Side-chain requirements of a minibinder against a halobacterial CTP synthetase

A surface that mixes acidic side chains, exposed hydrocarbon and open backbone groups poses an awkward chemical problem, because a partner must cover the nonpolar parts without leaving the polar ones stripped of water and unpaired. The site considered here, on a CTP synthetase sequence from Halobacteria that may represent a single domain, was of this kind. All structures and binding effects described below came from computational prediction rather than from measurement.

The target sequence was: MTVLITGPDEDGLGDALTDLGIDLVRLNGVATRDSIVDAGIDSADTLVLTDMDDASIIPVAREENPEVRIVTYSRDSLPEYARGQTDLAVDPALLTADVVAEELAEQ

The starting minibinder, of 83 residues, was: SNYERKLRKIKLGAVMVMQQYKNPNPEDLKKAMEEFVEWLKRKGFSVNFVKGNKEFEDLFRFSLKDLYTKEQLEYFLKLLREQ

The two are predicted to dock like this:
Amino acid sequence: MTVLITGPDEDGLGDALTDLGIDLVRLNGVATRDSIVDAGIDSADTLVLTDMDDASIIPVAREENPEVRIVTYSRDSLPEYARGQTDLAVDPALLTADVVAEELAEQ
Amino acid sequence: SNYERKLRKIKLGAVMVMQQYKNPNPEDLKKAMEEFVEWLKRKGFSVNFVKGNKEFEDLFRFSLKDLYTKEQLEYFLKLLREQ
Repeated sequence: MTVLITGPDEDGLGDALTDLGIDLVRLNGVATRDSIVDAGIDSADTLVLTDMDDASIIPVAREENPEVRIVTYSRDSLPEYARGQTDLAVDPALLTADVVAEELAEQ
Repeated sequence: SNYERKLRKIKLGAVMVMQQYKNPNPEDLKKAMEEFVEWLKRKGFSVNFVKGNKEFEDLFRFSLKDLYTKEQLEYFLKLLREQ
């Protein structure tokens, strides 16, 4: 299982996934079509976004990999334009990284 | 504790199933309930653990109150109590 994560990991979902032995690719900087392609979006099982300023990458990720599971893990609201293309939006204040990571790893 | 961790996992299961339906009508909520019950079975959880469980119902409402109407959330919980 390969997970791509973009945005800061302040709430620990990336670390929790790594602790479970998930192959985690961390994108540094702004998420763009080129950067997610270079990170392997076409073969990733899951894309995690933690910065809603980058939510415009969600439709791009869906174009590059129609099967990818798209998860947001942010205290900020998911923009309405991205909601229909996002499989799961989770607020870290409501669900902790360890519980979310375990569920993502099982799928 | 094991109880609290189990409750959080089941809450996440319900949240994930609901979010497959962006603006559910009553038929969508029935489908969501079927999927949630199937998810519970796959994970080895008894529906009886959450059926009529006030703490679960409060956590469910709180987790989804900004994404769904009160009517949508209460109908899902009514269907759960009928399981």

In the starting model, the binder's first helix supplied most of the interface. Its Arg5 and Lys9 met acidic target side chains, Lys11, Leu12 and Met16 lay against largely nonpolar ones, and Gln19 and Gln20 reached the target backbone. The second and third helices and two loops made the remaining contacts. A script chose the changes, and each candidate was built from and compared with the working design, meaning the best obtained up to that point.

The first candidate, K22L/W39Y/K43G, was predicted to weaken binding greatly. Binder Lys22, in a loop, had hydrogen-bonded to target Arg83 and the Thr86 backbone while resting against Gly84. On the binder's second helix, Trp39 had donated a hydrogen bond to target Glu103, and Lys43 had formed salt bridges with Glu103 and Glu106. Glycine cannot supply that charge pairing, but the candidate could not be placed reliably on the target, and no single change could be blamed.

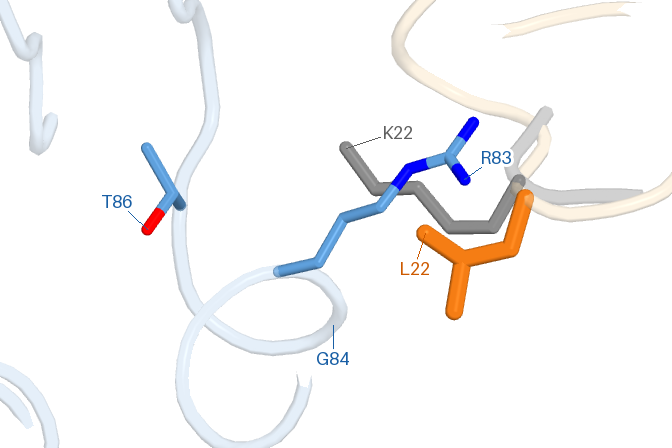
K22L is overlaid on the earlier design's pose, with the old side chain in gray, the new one in orange, and target Arg83, Gly84 and Thr86 in blue. Only one of the repeated predictions is pictured each time, with dashes for its possible hydrogen bonds; the text counts only contacts that most of the models share.

R5N/M16L/Y68D was expected to be a much weaker binder. Binder Arg5 had paired with target Asp98 and Glu102, Met16 had lain against target Leu88 and Glu103, and the binder's Tyr68 had only grazed target Arg83. No dependable arrangement emerged. Removing a positive charge and adding a negative one plausibly suited this acidic target poorly.

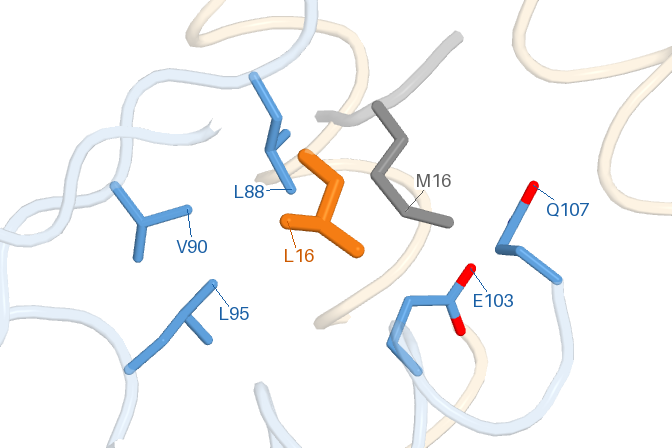
M16L is shown with target Leu88, Val90, Leu95, Glu103 and Gln107.

With K9R/Q19M/N23D, predicted binding weakened sharply. Binder Lys9 had formed a salt bridge with target Glu102, while Gln19 had contacted target Leu88 and Ala89 and hydrogen-bonded to the Ala89 backbone. Binder Asn23 had no consistent partner. Arginine preserves charge, whereas methionine lacks glutamine's amide and aspartate adds acidity, so the latter changes were the likelier causes, although the model was too uncertain to show this.

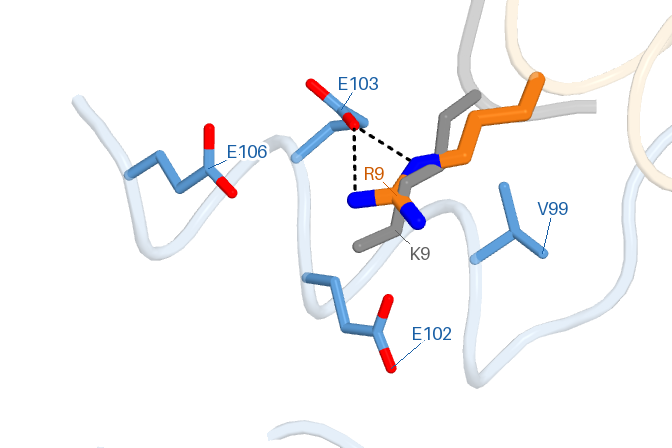
K9R appears beside target Val99, Glu102, Glu103 and Glu106.

Q20R/K22R/Y68F was predicted to weaken binding severely. It altered binder Gln20, which had hydrogen-bonded to the backbone of target Asp87, along with the loop positions near target Arg83. The new contacts could not be established, but adding positive charge was evidently not enough in itself to suit an acidic partner.

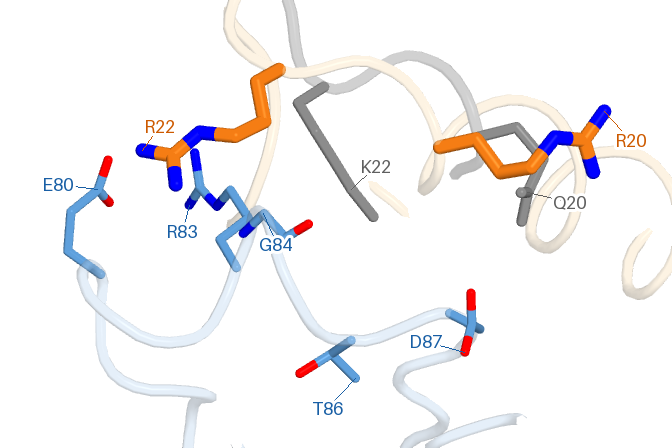
K22R and Q20R are drawn with target Glu80, Arg83, Gly84, Thr86 and Asp87.

A far weaker binder was expected from Q19R/Q20F/L67F. Both binder glutamines that had bonded to the target backbone were replaced, as was Leu67, which had leaned on target Arg83 and bonded to it through its own main chain. The larger side chains may have fitted badly, but no trustworthy complex was available to check this.

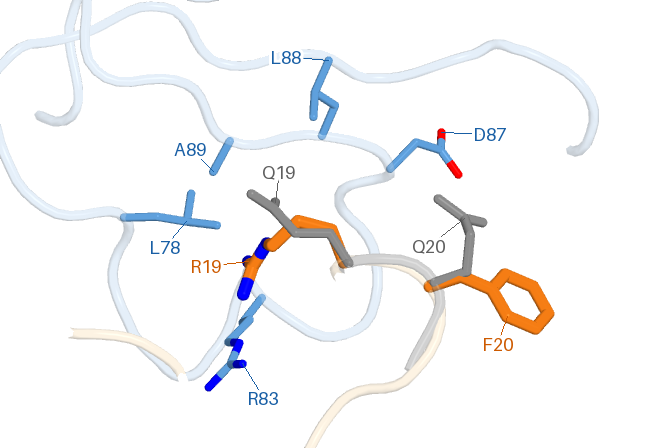
Q19R and Q20F are superimposed on the earlier design's pose near target Leu78, Arg83, Asp87, Leu88 and Ala89.

The single change K22E was predicted to weaken binding greatly. Lysine had sat among target Arg83, Gly84 and Thr86, and with glutamate the binder had no well-defined position. A reasonable inference was that backbone carbonyl oxygens there welcomed an ammonium group, whereas a carboxylate could donate no hydrogen bond to them.

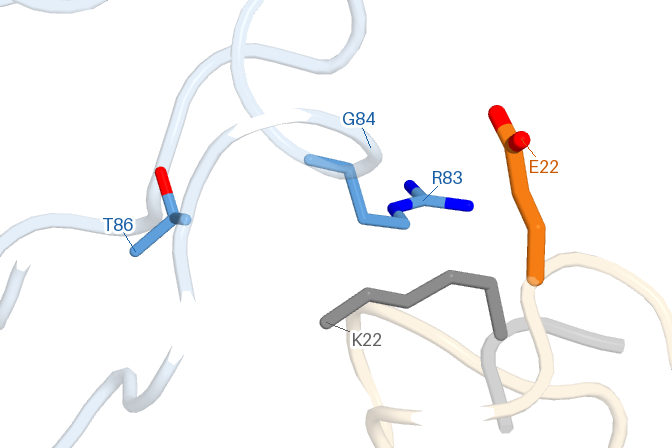
K22E is shown next to target Arg83, Gly84 and Thr86.

For R5N/K9N/Q20Y, the prediction was much weaker binding. Short, neutral asparagines could not reproduce the binder's salt bridges to target Asp98 and Glu102, and tyrosine replaced the amide that had reached the Asp87 backbone. The binding geometry was unresolved, leaving lost charge pairing a likely but unisolated cause.

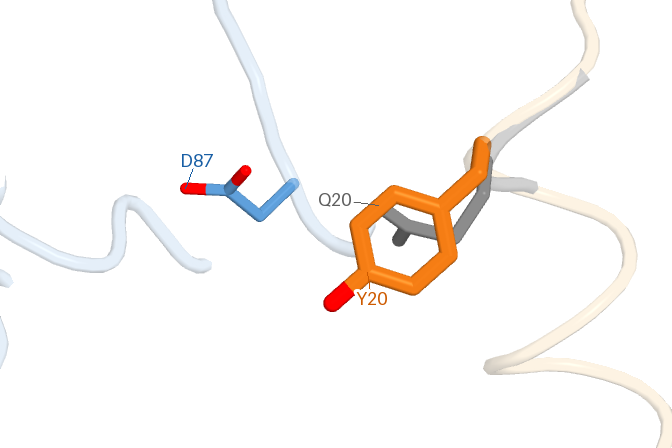
Q20Y is laid over the earlier design's pose beside target Asp87.

Q19R/K43T/F62D was expected to be a far weaker binder. Binder Gln19 had bonded to the target Ala89 backbone, Lys43 had paired with target Glu103 and Glu106, and Phe62, on the third helix, had touched target Leu94. No reliable contacts could be assigned to the replacements. Either the lost salt bridges or a carboxylate beside leucine might have contributed, as might the loss of the glutamine.

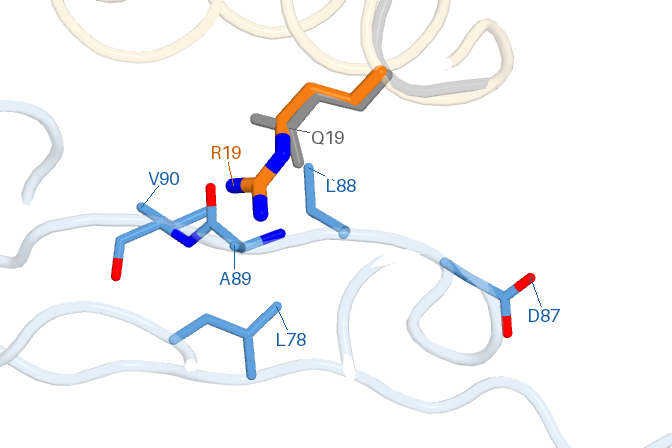
Q19R is mapped onto the earlier design's pose with target Leu78, Asp87, Leu88, Ala89 and Val90.

On its own, K22V weakened predicted binding drastically. Valine is short and branched, with no side-chain donor to offer the target backbone around Thr86, and the complex was again poorly defined. Since a neutral residue was also costly, the K22E result probably reflected the loss of lysine as well as any effect of negative charge.

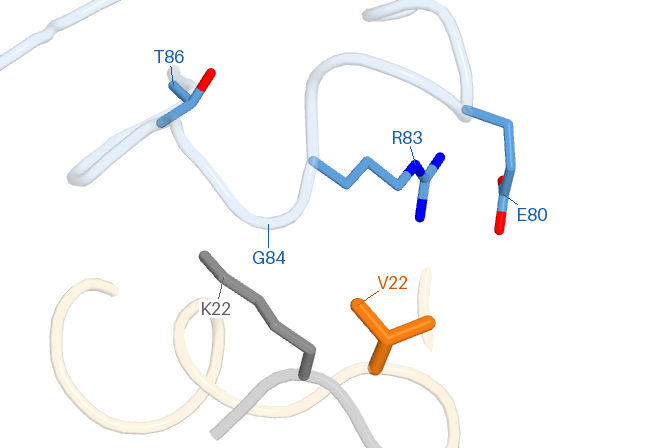
K22V appears with target Glu80, Arg83, Gly84 and Thr86.

L12D/Q20I/S63P was predicted to weaken binding by a wide margin. Binder Leu12 had nestled among target Leu95, Val99, Val100 and Glu103, where aspartate would bury a charge near another acid. Isoleucine removed the binder's Gln20 amide, and proline risked distorting the third helix at Ser63, which had only brushed target Leu94. With no credible docked structure, these explanations remained inferences.

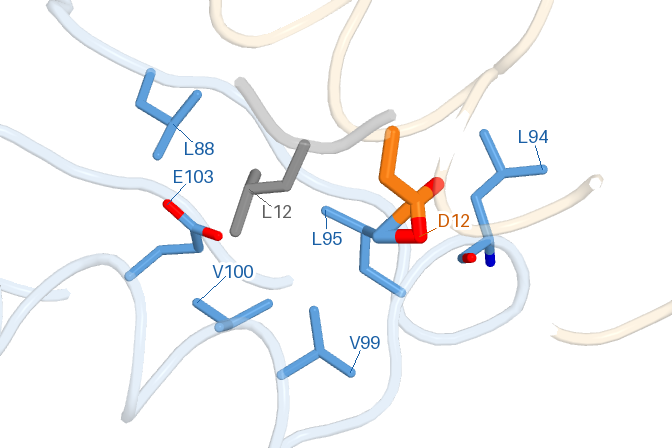
L12D is shown among target Leu88, Leu94, Leu95, Val99, Val100 and Glu103.

The candidate M16Q/F62L/L67K was expected to be a much weaker binder. The original binder residues had covered target Leu88 and Glu103 (Met16), Leu94 (Phe62) and Arg83 (Leu67). A polar amide beside Leu88 or a positive charge beside Arg83 could have been unfavorable, but the placement was too doubtful to tell. The starting sequence remained the working design.

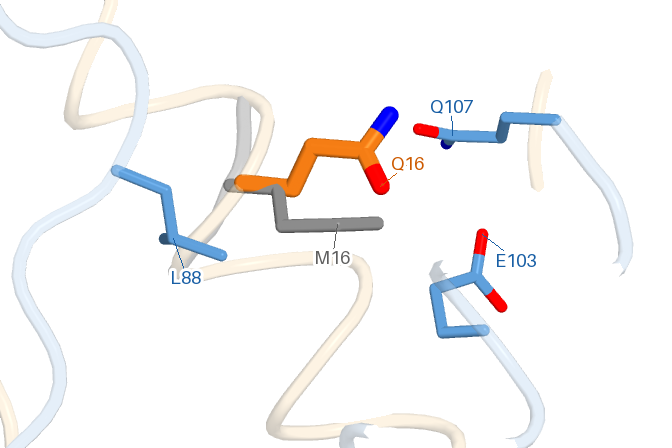
M16Q is set onto the earlier design's pose near target Leu88, Glu103 and Gln107.

K11L was predicted to strengthen binding greatly and was carried into the working design. Binder Lys11 had contacted target Leu95 and hydrogen-bonded to the Leu94 backbone. Leucine kept the Leu95 contact, while binder Arg8, a helical turn away, took over the hydrogen bond. Leucine probably covered this nonpolar spot without the cost of partly desolvating a charge. The bond from binder Gln20 to target Asp87 disappeared, suggesting that it was dispensable.

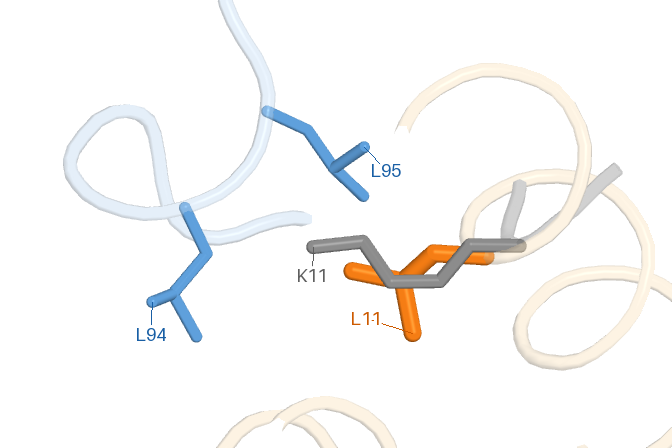
K11L is drawn beside target Leu94 and Leu95.

In this new background, L12R was predicted to weaken binding severely. Leucine had fitted against target Leu95, Val99, Val100 and Glu103, whereas the arginine variant found no convincing position. A bulky, charged group apparently could not substitute in this mostly nonpolar patch, even with a glutamate nearby.

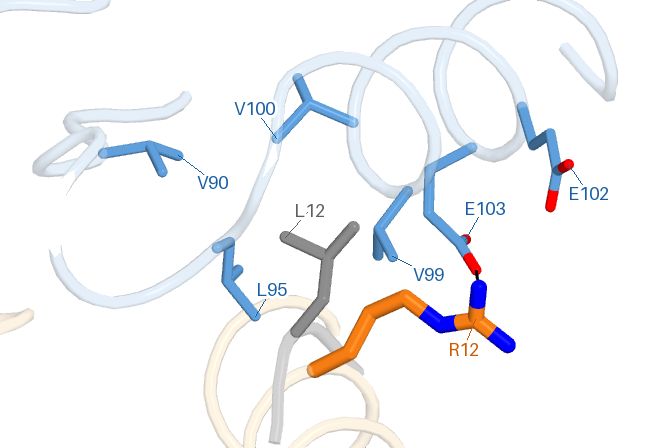
L12R is shown with target Val90, Leu95, Val99, Val100, Glu102 and Glu103.

R8Q/F62K/L67Q was expected to be a stronger binder and became the working design, with Leu11 retained. Binder Gln8 kept arginine's hydrogen bond to the target Leu94 backbone, added bonds to the backbone and side chain of Thr96, and lay against Leu95 and Val99. Binder Arg5 also gained contact with Val99. Like their predecessors, binder Lys62 touched target Leu94, and Gln67 rested on target Arg83 and bonded to it through the main chain. The new contacts pointed to a good fit for the compact amide at position 8, but no candidate isolated that change, so the gain belonged to the combination.

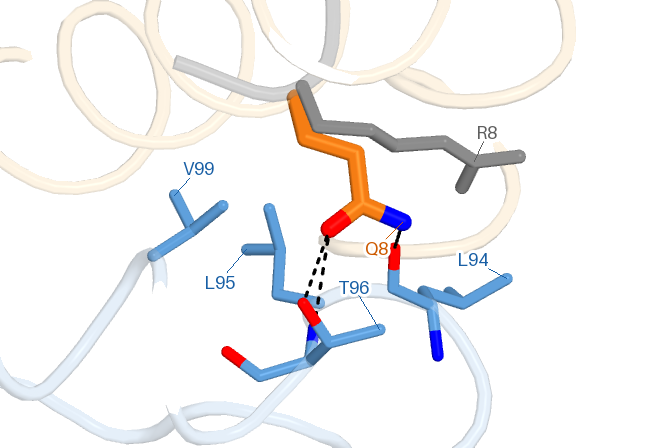
R8Q appears alongside target Leu94, Leu95, Thr96 and Val99.

Much weaker binding was predicted for L12K. Lysine still lay along target Leu95, Val99 and Glu103 and formed a salt bridge with Glu103, but it lost leucine's contact with Val100. Binder Lys43 meanwhile lost its own bridge to Glu103, and binder Arg5 and Met16 parted from target Val99 and Leu88, respectively. The new ion pair thus seemed merely to displace an existing one, at the expense of nonpolar packing.

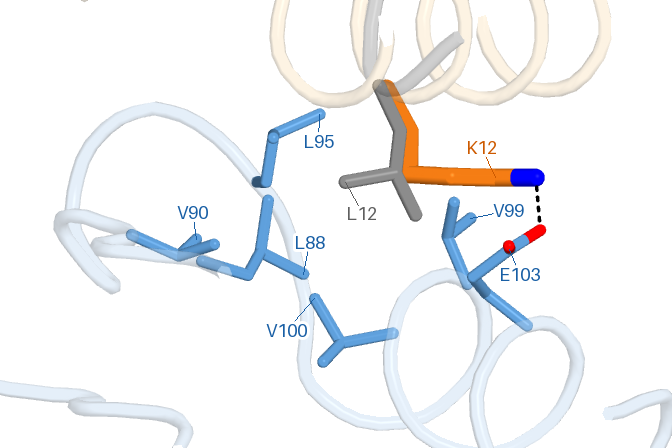
L12K is drawn among target Leu88, Val90, Leu95, Val99, Val100 and Glu103.

M16W left predicted binding essentially unchanged and was not adopted. Tryptophan preserved methionine's contacts with target Leu88 and Glu103 and extended to Arg69 and Leu104, while binder Trp39 regained a hydrogen bond to Glu103. The position had room for a large ring, but the contacts did not explain why the added coverage brought no benefit.

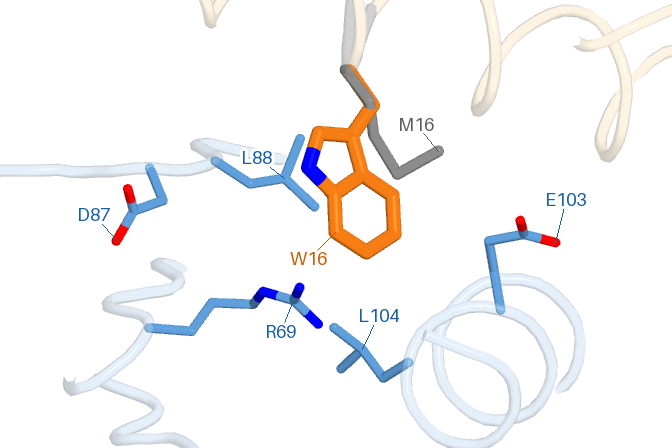
M16W is shown with target Arg69, Asp87, Leu88, Glu103 and Leu104.

The R5K candidate was expected to bind about as well as the working design, which kept its arginine. Lysine maintained the salt bridges to target Asp98 and Glu102 and the contact with Val99, although binder Gln8 lost its bond to the target Leu94 backbone. A positive charge on a long, flexible chain appeared sufficient here.

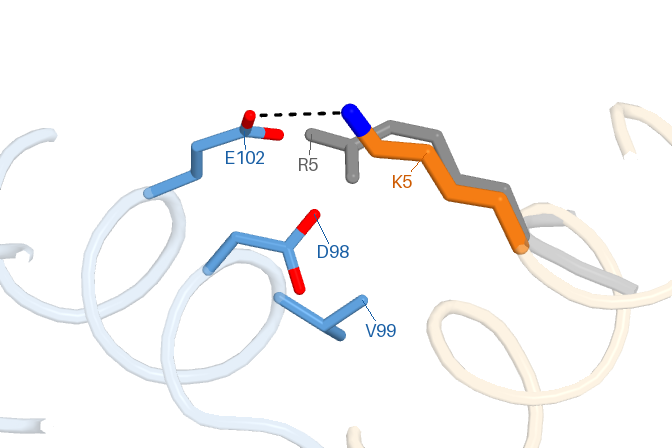
R5K appears next to target Asp98, Val99 and Glu102.

K22Y/S63F/D66Y was predicted to weaken binding and was set aside. Binder Tyr22 hydrogen-bonded to target Glu80 and leaned on Arg83, giving up lysine's bonds to the Arg83 and Thr86 backbone. Binder Phe63 reached target Ala89, Val90, Leu94 and Leu95, far more than serine had, but Tyr66 lost the bond that aspartate had made to target Ser77. Binder Gln8 also lost its bond to Leu94, and Gln19 its contact with target Leu88. The added aromatic packing apparently failed to repay these losses.

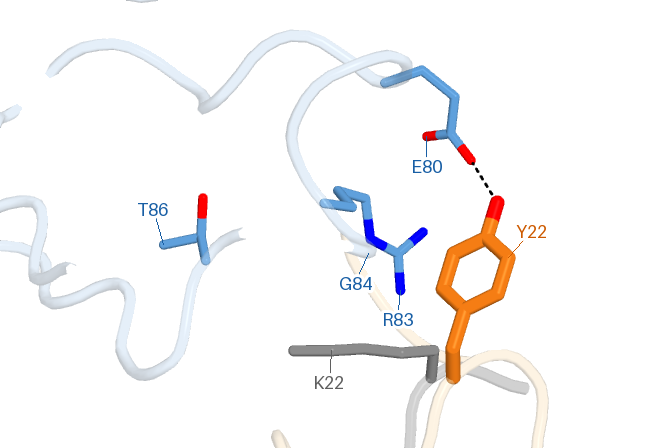
K22Y is drawn with target Glu80, Arg83, Gly84 and Thr86.

A weaker binder was expected from L12F/K43F/Q67V, which was not kept. Binder Phe12 gained target Leu88 but lost Val99, and binder Met16 lost its contacts with Leu88 and Glu103, perhaps crowded out by the ring. Binder Phe43 could not form lysine's salt bridges, and Val67 scarcely reached target Arg83. The cost could not be divided among the three changes.

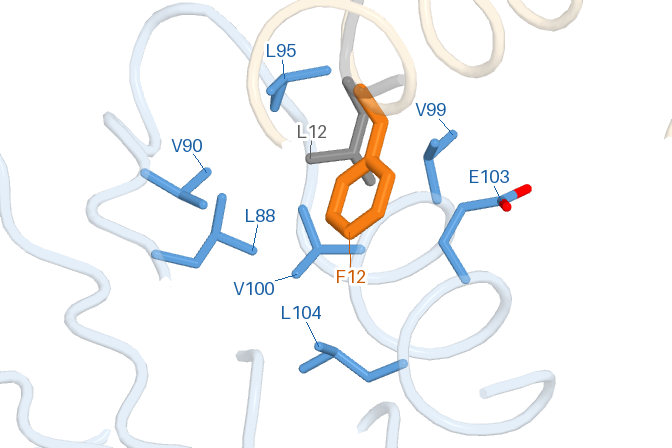
L12F is shown among target Leu88, Val90, Leu95, Val99, Val100, Glu103 and Leu104.

The best design overall carried R8Q/K11L/F62K/L67Q. It had a confidently modelled interface and was predicted to be a far stronger binder than the start.

Its sequence was: SNYERKLQKILLGAVMVMQQYKNPNPEDLKKAMEEFVEWLKRKGFSVNFVKGNKEFEDLFRKSLKDQYTKEQLEYFLKLLREQ

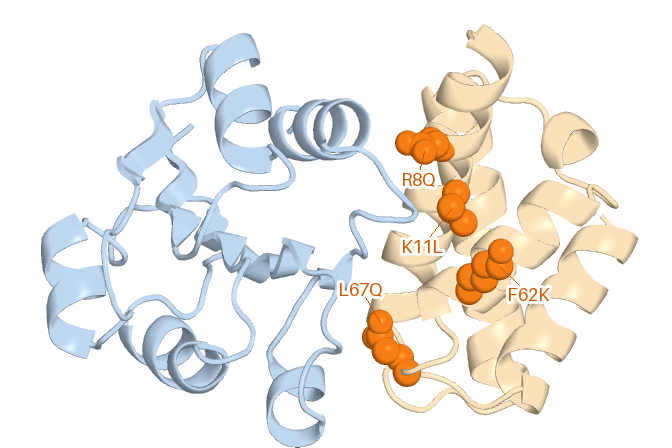
The whole final complex is shown with the target in pale blue, the binder in pale orange, and the side chains that differ from the start as orange spheres.

Taken together, the predictions favored a binder whose first helix presented nonpolar side chains to target Leu88, Leu95, Val99 and Val100. Leucine at binder position 11 gave the clearest individual gain, leucine was preferred at 12, and either methionine or tryptophan served at 16. Around this core, the favored design offered hydrogen bonds to the target backbone from Gln8, Gln19 and Lys22, of which only Lys22 was tested through single changes. Long, positive side chains at binder positions 5, 9 and 43 met target Asp98, Glu102, Glu103 and Glu106, with arginine and lysine about equal at 5. Binder positions 62 and 67 accommodated lysine and glutamine, and Asp66 supplied a hydrogen bond to target Ser77.

The predictions argued against charge at binder position 12, against replacing Lys22 and, less directly, against removing the positive partners of the target's acids. Extra bulk or a new salt bridge brought no predicted advantage when it came at the expense of existing packing and backbone hydrogen bonds.